# Side-chain replacements in an antibody Fv against a STAS domain protein

The starting design is an antibody Fv modelled against a largely helical face of a STAS domain-containing protein from Spartinivicinus. All structures and binding effects described here come from prediction, and none has been measured.

Target: MPLLTYNHLNARVFKAPPSIDSSTIHRLGKDITDSAADVVLDCRFTDYIDVTGFRWLMNIQEKQQYKGKDMALVNVTGDFLRLLSVLHANHLLQIYDDIESYITHKEYS

Starting design: VH: QVQLQQSGPGLVKPSQTLSLTCAISGDSISNLLANWNWIRQSPSRGLEWLGRIYYFVDWENDYALSVKSRITINPDTSKNQFSLQLNSVTPEDTAVYYCARGGLPTPSEGDIWGQGTLVTVSS VL: DIQMTQSPSSLSASVGDRVTITCRASQTISKYFAWYQQKPGKAPKLLIYAASSLQSGVPSRFSGSGSGTDFTLTISSLQPEDFATYYCQQNLLTGTFGQGTKVEIK

Numbering is sequential along each chain, and binder residues are labelled heavy or light. The heavy chain surrounds target R55 and covers nearby V51, F54 and M58, while the light chain lies against target Q61, E62, Q65 and Y66. Each candidate is made from, and compared with, the best design so far, called the template.

## Heavy F56W, heavy P105N and light Y32N

Heavy F56 rests against target I25, T52, R55 and W56, and heavy P105 against target H88. Light Y32 hydrogen-bonds to target Q61 and touches E62 and Q65. The three replacements are strongly disfavored by the calculation, and the starting design remains the template. No reliable pose emerges, so a bulkier ring, a loosened loop and a lost tyrosine are all possible causes.

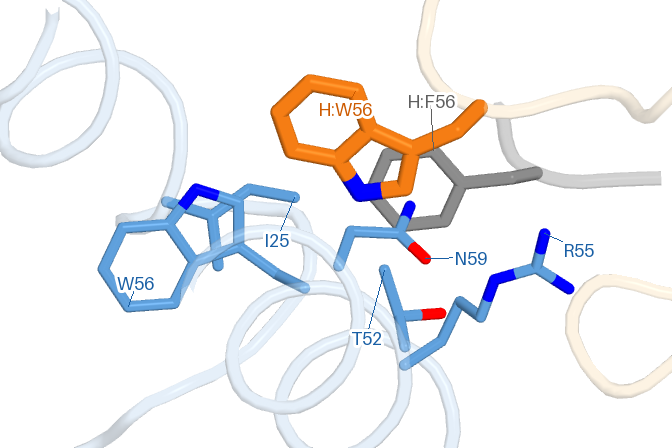
Heavy F56W near target I25, T52, R55 and W56, with the old side chain gray, the new one orange and target residues blue. Dashes in these pictures mark polar contacts in a single prediction; the description keeps to bonds found in a majority of the models.

## Heavy Y54H, heavy L104A and light L92I

Heavy Y54 lies against target R55, heavy L104 covers target F54 and M58, and light L92 meets target E62, Q65 and Y66. This candidate ranks far lower and is dropped. Its placement is uncertain, but alanine plausibly leaves the hydrophobic patch uncovered.

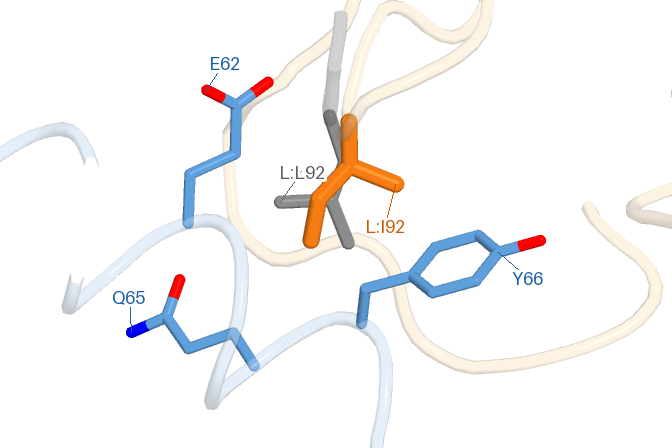
Light L92I beside target E62, Q65 and Y66.

## Heavy L104Y

Heavy L104, in CDR-H3, contacts target F54 and M58. Tyrosine is predicted to improve binding, and this candidate becomes the template. The ring keeps both contacts and adds a hydrogen bond to target E62. A broad aromatic face probably suits this patch better than leucine does, with possible help from the hydroxyl.

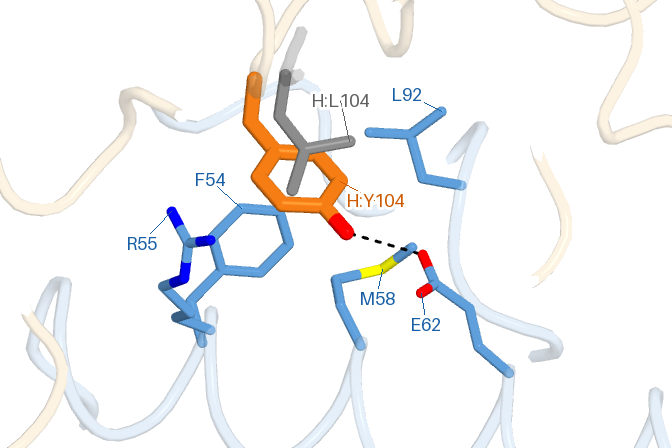
Heavy L104Y among target F54, R55, M58 and E62.

## Heavy L32I, heavy F56N and light S30G

Heavy L32 touches target V51 and hydrogen-bonds to R55 through its backbone. Heavy F56 rests on target I25, T52, R55 and W56, while light S30 grazes target Q65. The modelled interaction gets stronger, and all three replacements carry forward.

Heavy I32 keeps the earlier contacts and also leans on target R55, as heavy Y104 now does. Heavy N56 gives up target I25 and W56 but hydrogen-bonds to the T52 backbone, and light G30 stays marginal. A closer fit around target R55 may outweigh the newly nearby positive charge of heavy R52, though no single replacement can be credited.

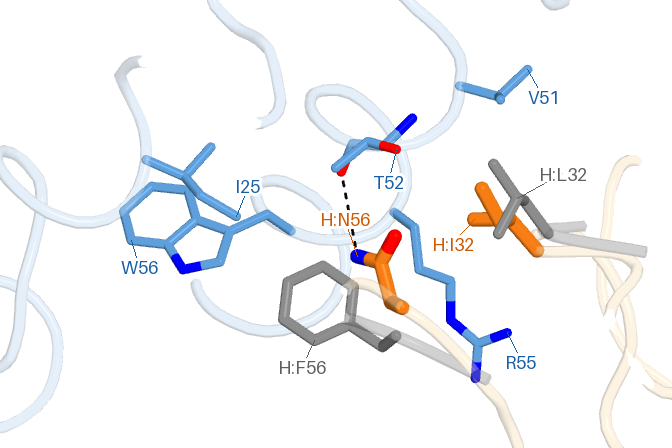
Heavy F56N and L32I near target V51, T52 and R55.

## Light T28Q, I29S and L93K

Light T28 and I29 only brush target Q65, whereas light L93 sits against target E62, K63 and Y66. The candidate scores far below the template and is discarded. Light K93 scarcely reaches target E62, light Q28 makes no lasting contact, and light S29 remains peripheral. Light L92 also loses target Y66. Losing both leucine contacts with that ring is a likely cost, and lysine may be repelled by target K63.

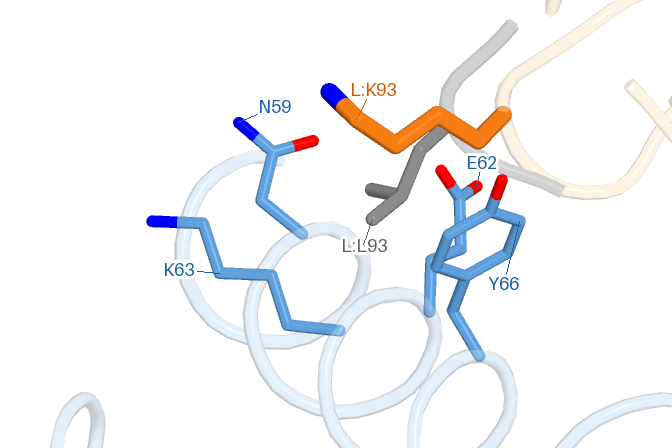
Light L93K beside target E62, K63 and Y66.

## Heavy D111A

Heavy D111, in CDR-H3, has no persistent contact with the target. Predicted binding is essentially unchanged, so the template stays. Alanine makes no contact either, suggesting that this charge matters little to the interface.

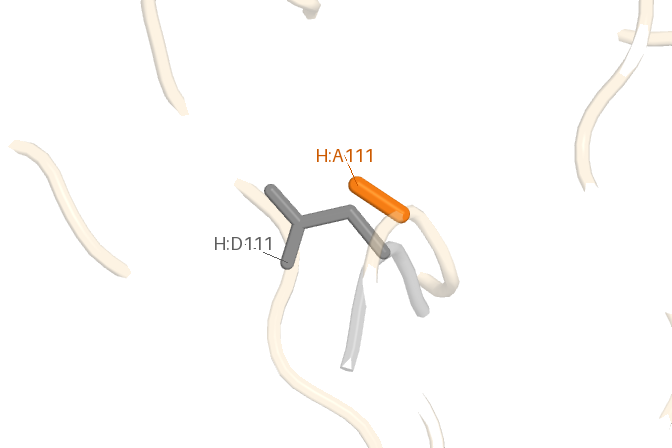
Heavy D111A, with no target residue close enough to draw.

## Heavy N35E

Heavy N35, in CDR-H1, hydrogen-bonds to target R55. The candidate ranks about level with the template and is not adopted. Glutamate forms a salt bridge with the arginine, but the heavy A34 backbone loses its bond to that residue. CDR-H3 contacts also shift, with heavy Y104 leaving target F54. The new charge pair seems to trade one set of interactions for another.

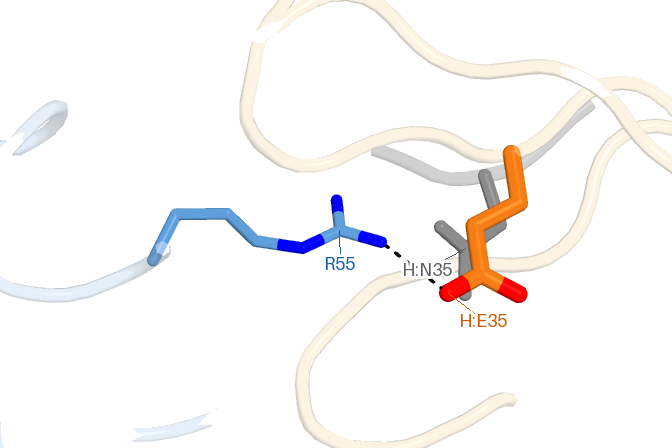
Heavy N35E beside target R55.

## Heavy I32E, N35Q and Y104H

All three original residues contact target R55. Heavy I32 also touches target V51, and heavy Y104 covers target F54 and M58 while bonding to E62. The calculation strongly disfavors the candidate, leaving the template in place. The complex has no dependable pose, though more polar side chains may be poor partners for target V51, F54 and M58.

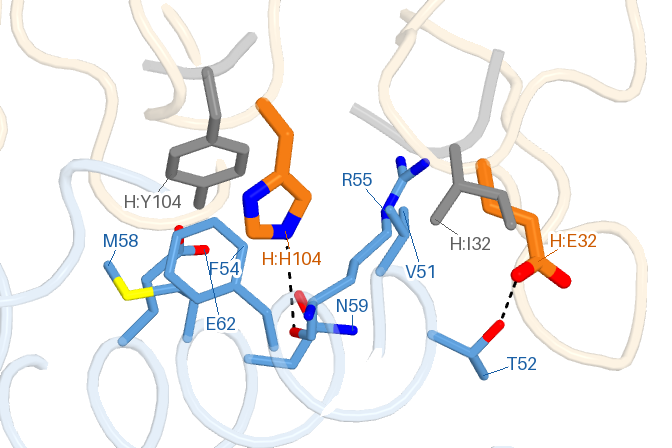
Heavy Y104H and I32E near target V51, F54, R55 and M58.

## Heavy Y104S, heavy P107L and light Y32N

Heavy Y104 spans target F54, R55, M58 and E62, heavy P107 touches target L92, and light Y32 meets target Q61, E62 and Q65. These replacements are predicted to impair binding and are not kept. Neither heavy S104 nor heavy L107 holds a stable contact, and light N32 has only a hydrogen bond to target Q65. Heavy T106 picks up target L92, while heavy P105 leaves target H88. The surface lost with two aromatic rings probably contributes to the decline.

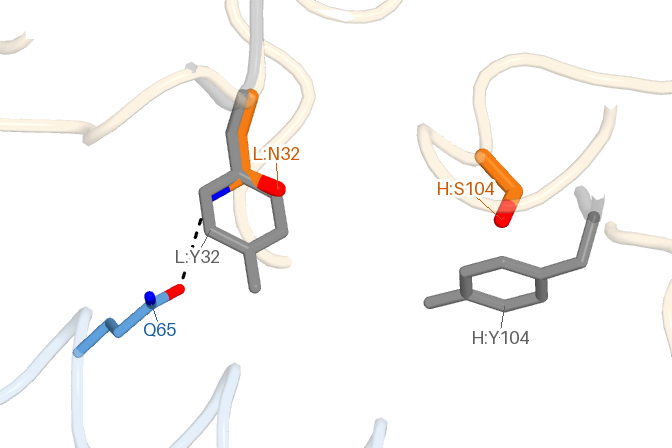
Heavy Y104S and light Y32N with target Q65, the old binder overlaid on the new pose.

## Heavy Y54G, N56D and Y104T

Heavy Y54 and Y104 both lie against target R55, the latter also covering F54 and M58. Heavy N56 bonds to the target T52 backbone. The candidate ranks much lower, and the template stands. With no trustworthy pose, the cause is uncertain, but two rings are removed and aspartate cannot donate a side-chain hydrogen bond as asparagine can.

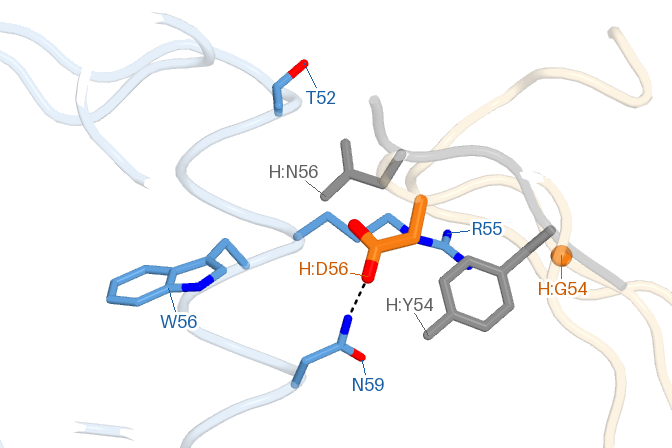
Heavy N56D and Y54G near target T52, R55, W56 and N59.

## Heavy L33N, heavy Y54T and light Y32N

Heavy L33 contacts target V51 and F54, heavy Y54 contacts target R55, and light Y32 contacts target Q61, E62 and Q65. The modelled interaction gets much weaker, so the candidate is set aside. Its position is unresolved. Shorter polar side chains at three contact sites may leave too little surface to hold the target.

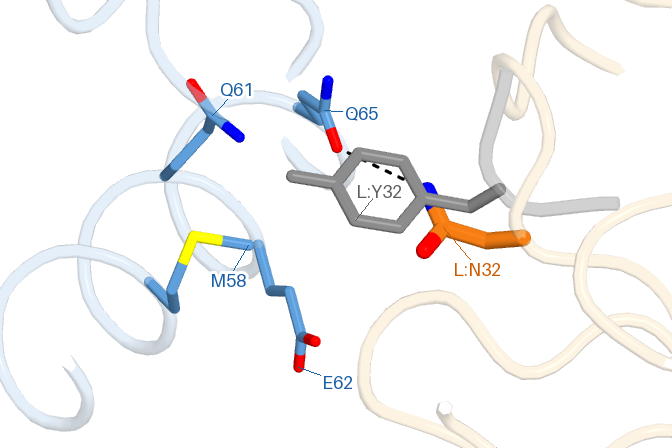
Light Y32N near target Q61, E62 and Q65.

## Heavy Y104F, T106F and D111A

Heavy Y104 covers target F54, R55 and M58 and bonds to E62, while heavy T106 and D111 have no lasting target contacts. This candidate scores above the template and replaces it.

Heavy F104 retains the packing without the hydrogen bond, and heavy R52 now forms a salt bridge with target E62. Heavy F106 and P105 both reach target L92, and heavy V57 gains target S22. Heavy I32 loses its packing against target R55, and heavy L33 leaves target V51 and F54. Heavy A111 remains out of contact and was neutral alone, so the phenylalanines probably account for the gain, perhaps by extending hydrophobic coverage.

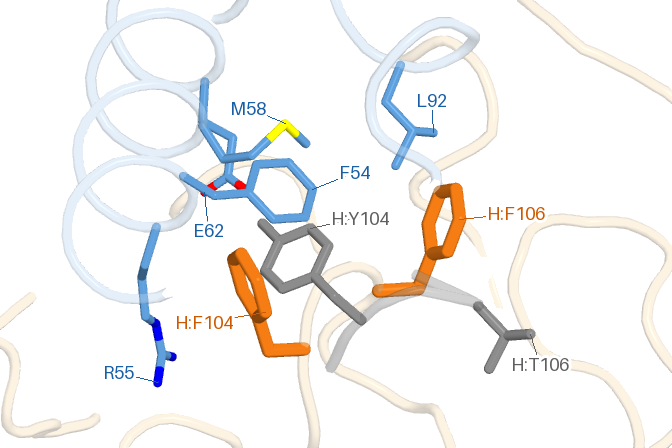
Heavy Y104F and T106F near target F54, R55, M58 and L92.

## Heavy V57D

Heavy V57, in CDR-H2, touches target S22, I25 and H26. The calculation shows no clear preference, and valine is retained. Aspartate loses target I25 but hydrogen-bonds to H26, an apparently even exchange of nonpolar for polar contact.

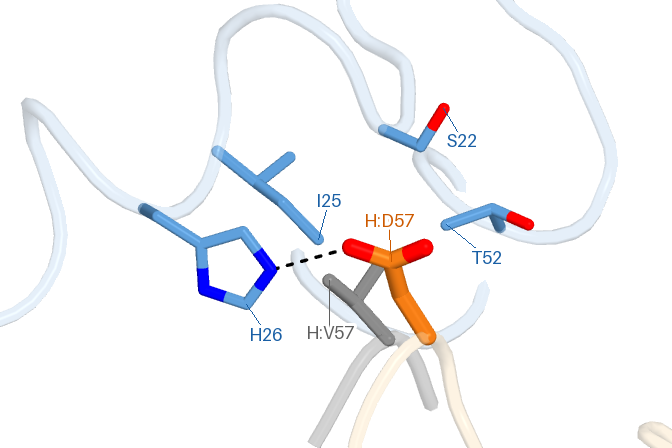
Heavy V57D beside target S22, I25 and H26.

## Heavy R52P, Y55G and F104M

Heavy R52 pairs with target E62, heavy Y55 skims target R55, and heavy F104 covers target F54, R55 and M58. The replacements are predicted to impair binding severely and are rejected. No credible pose is available. The salt bridge and two rings are removed, and proline and glycine may also distort CDR-H2.

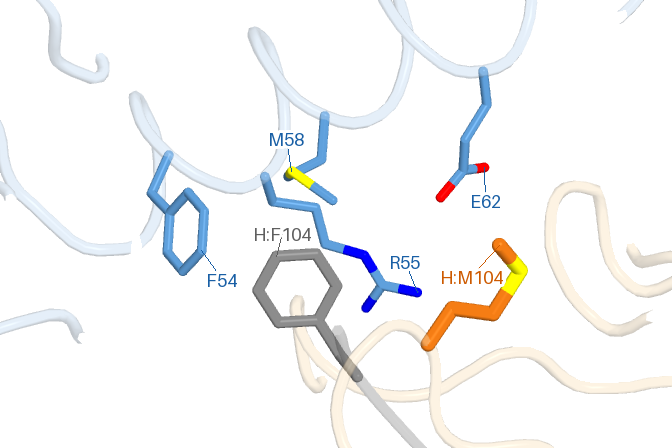
Heavy F104M near target F54, R55 and M58, with the variant overlaid on the earlier pose.

## Heavy N31P, heavy D58T and light Y32E

Heavy N31 grazes target R55, heavy D58 hydrogen-bonds to target H26, and light Y32 rests on target E62. The candidate scores well below the template by a wide margin and is not kept. It cannot be placed reliably, but glutamate beside target E62 could be repelled, compounding any effect of the other two replacements.

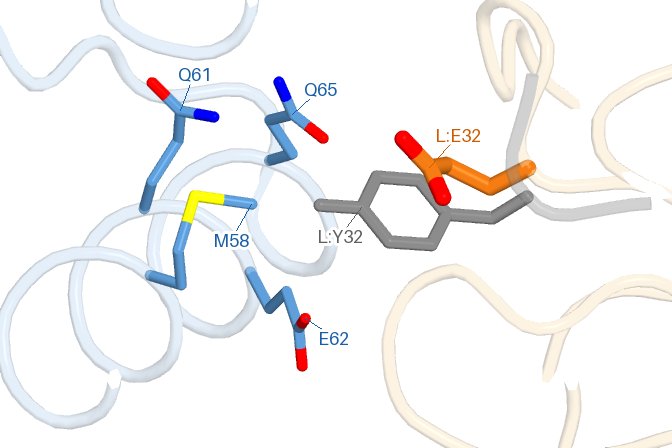
Light Y32E near target Q61, E62 and Q65, with the variant overlaid on the earlier pose.

## Final design

The best design carries heavy L32I, F56N, L104F, T106F and D111A, plus light S30G. It ranks far higher than the start, and its interface is predicted with confidence.

Final sequence: VH: QVQLQQSGPGLVKPSQTLSLTCAISGDSISNILANWNWIRQSPSRGLEWLGRIYYNVDWENDYALSVKSRITINPDTSKNQFSLQLNSVTPEDTAVYYCARGGFPFPSEGAIWGQGTLVTVSS VL: DIQMTQSPSSLSASVGDRVTITCRASQTIGKYFAWYQQKPGKAPKLLIYAASSLQSGVPSRFSGSGSGTDFTLTISSLQPEDFATYYCQQNLLTGTFGQGTKVEIK

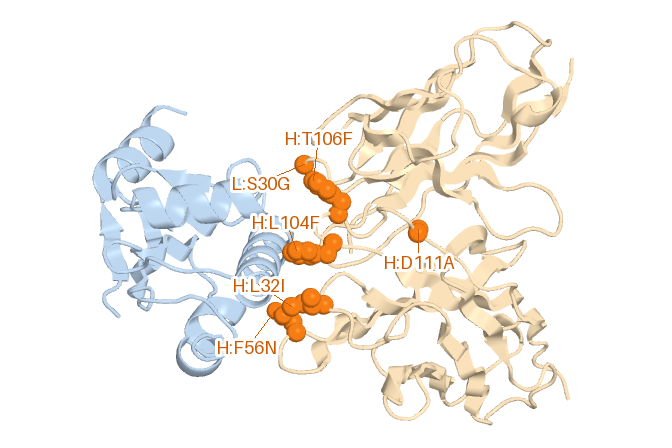
The final complex, with the target pale blue, the binder pale orange and side chains that differ from the start as orange spheres.

## What the predictions favor

The predictions favor a large aromatic side chain, tyrosine or phenylalanine, at heavy 104 over target F54, R55 and M58. Neighboring heavy P105 and F106 extend the hydrophobic cover to target L92. Target R55 is enclosed by heavy Y54 and N56 and bonded by the backbone of heavy I32 and A34. Complementary polar partners complete the modelled site: heavy N56 for the target T52 backbone, heavy R52 for target E62 and heavy D58 for target H26. On the light chain, the calculation favors keeping L92 and L93 against target Y66, and Y32 against target E62.

New acidic contacts at heavy 35 or 57 bring no predicted gain. The changes to avoid are small or more polar side chains at heavy 104, loss of the tyrosine at heavy 54 or light 32, and lysine at light 93. These warnings are tentative, because each comes from candidates with several replacements.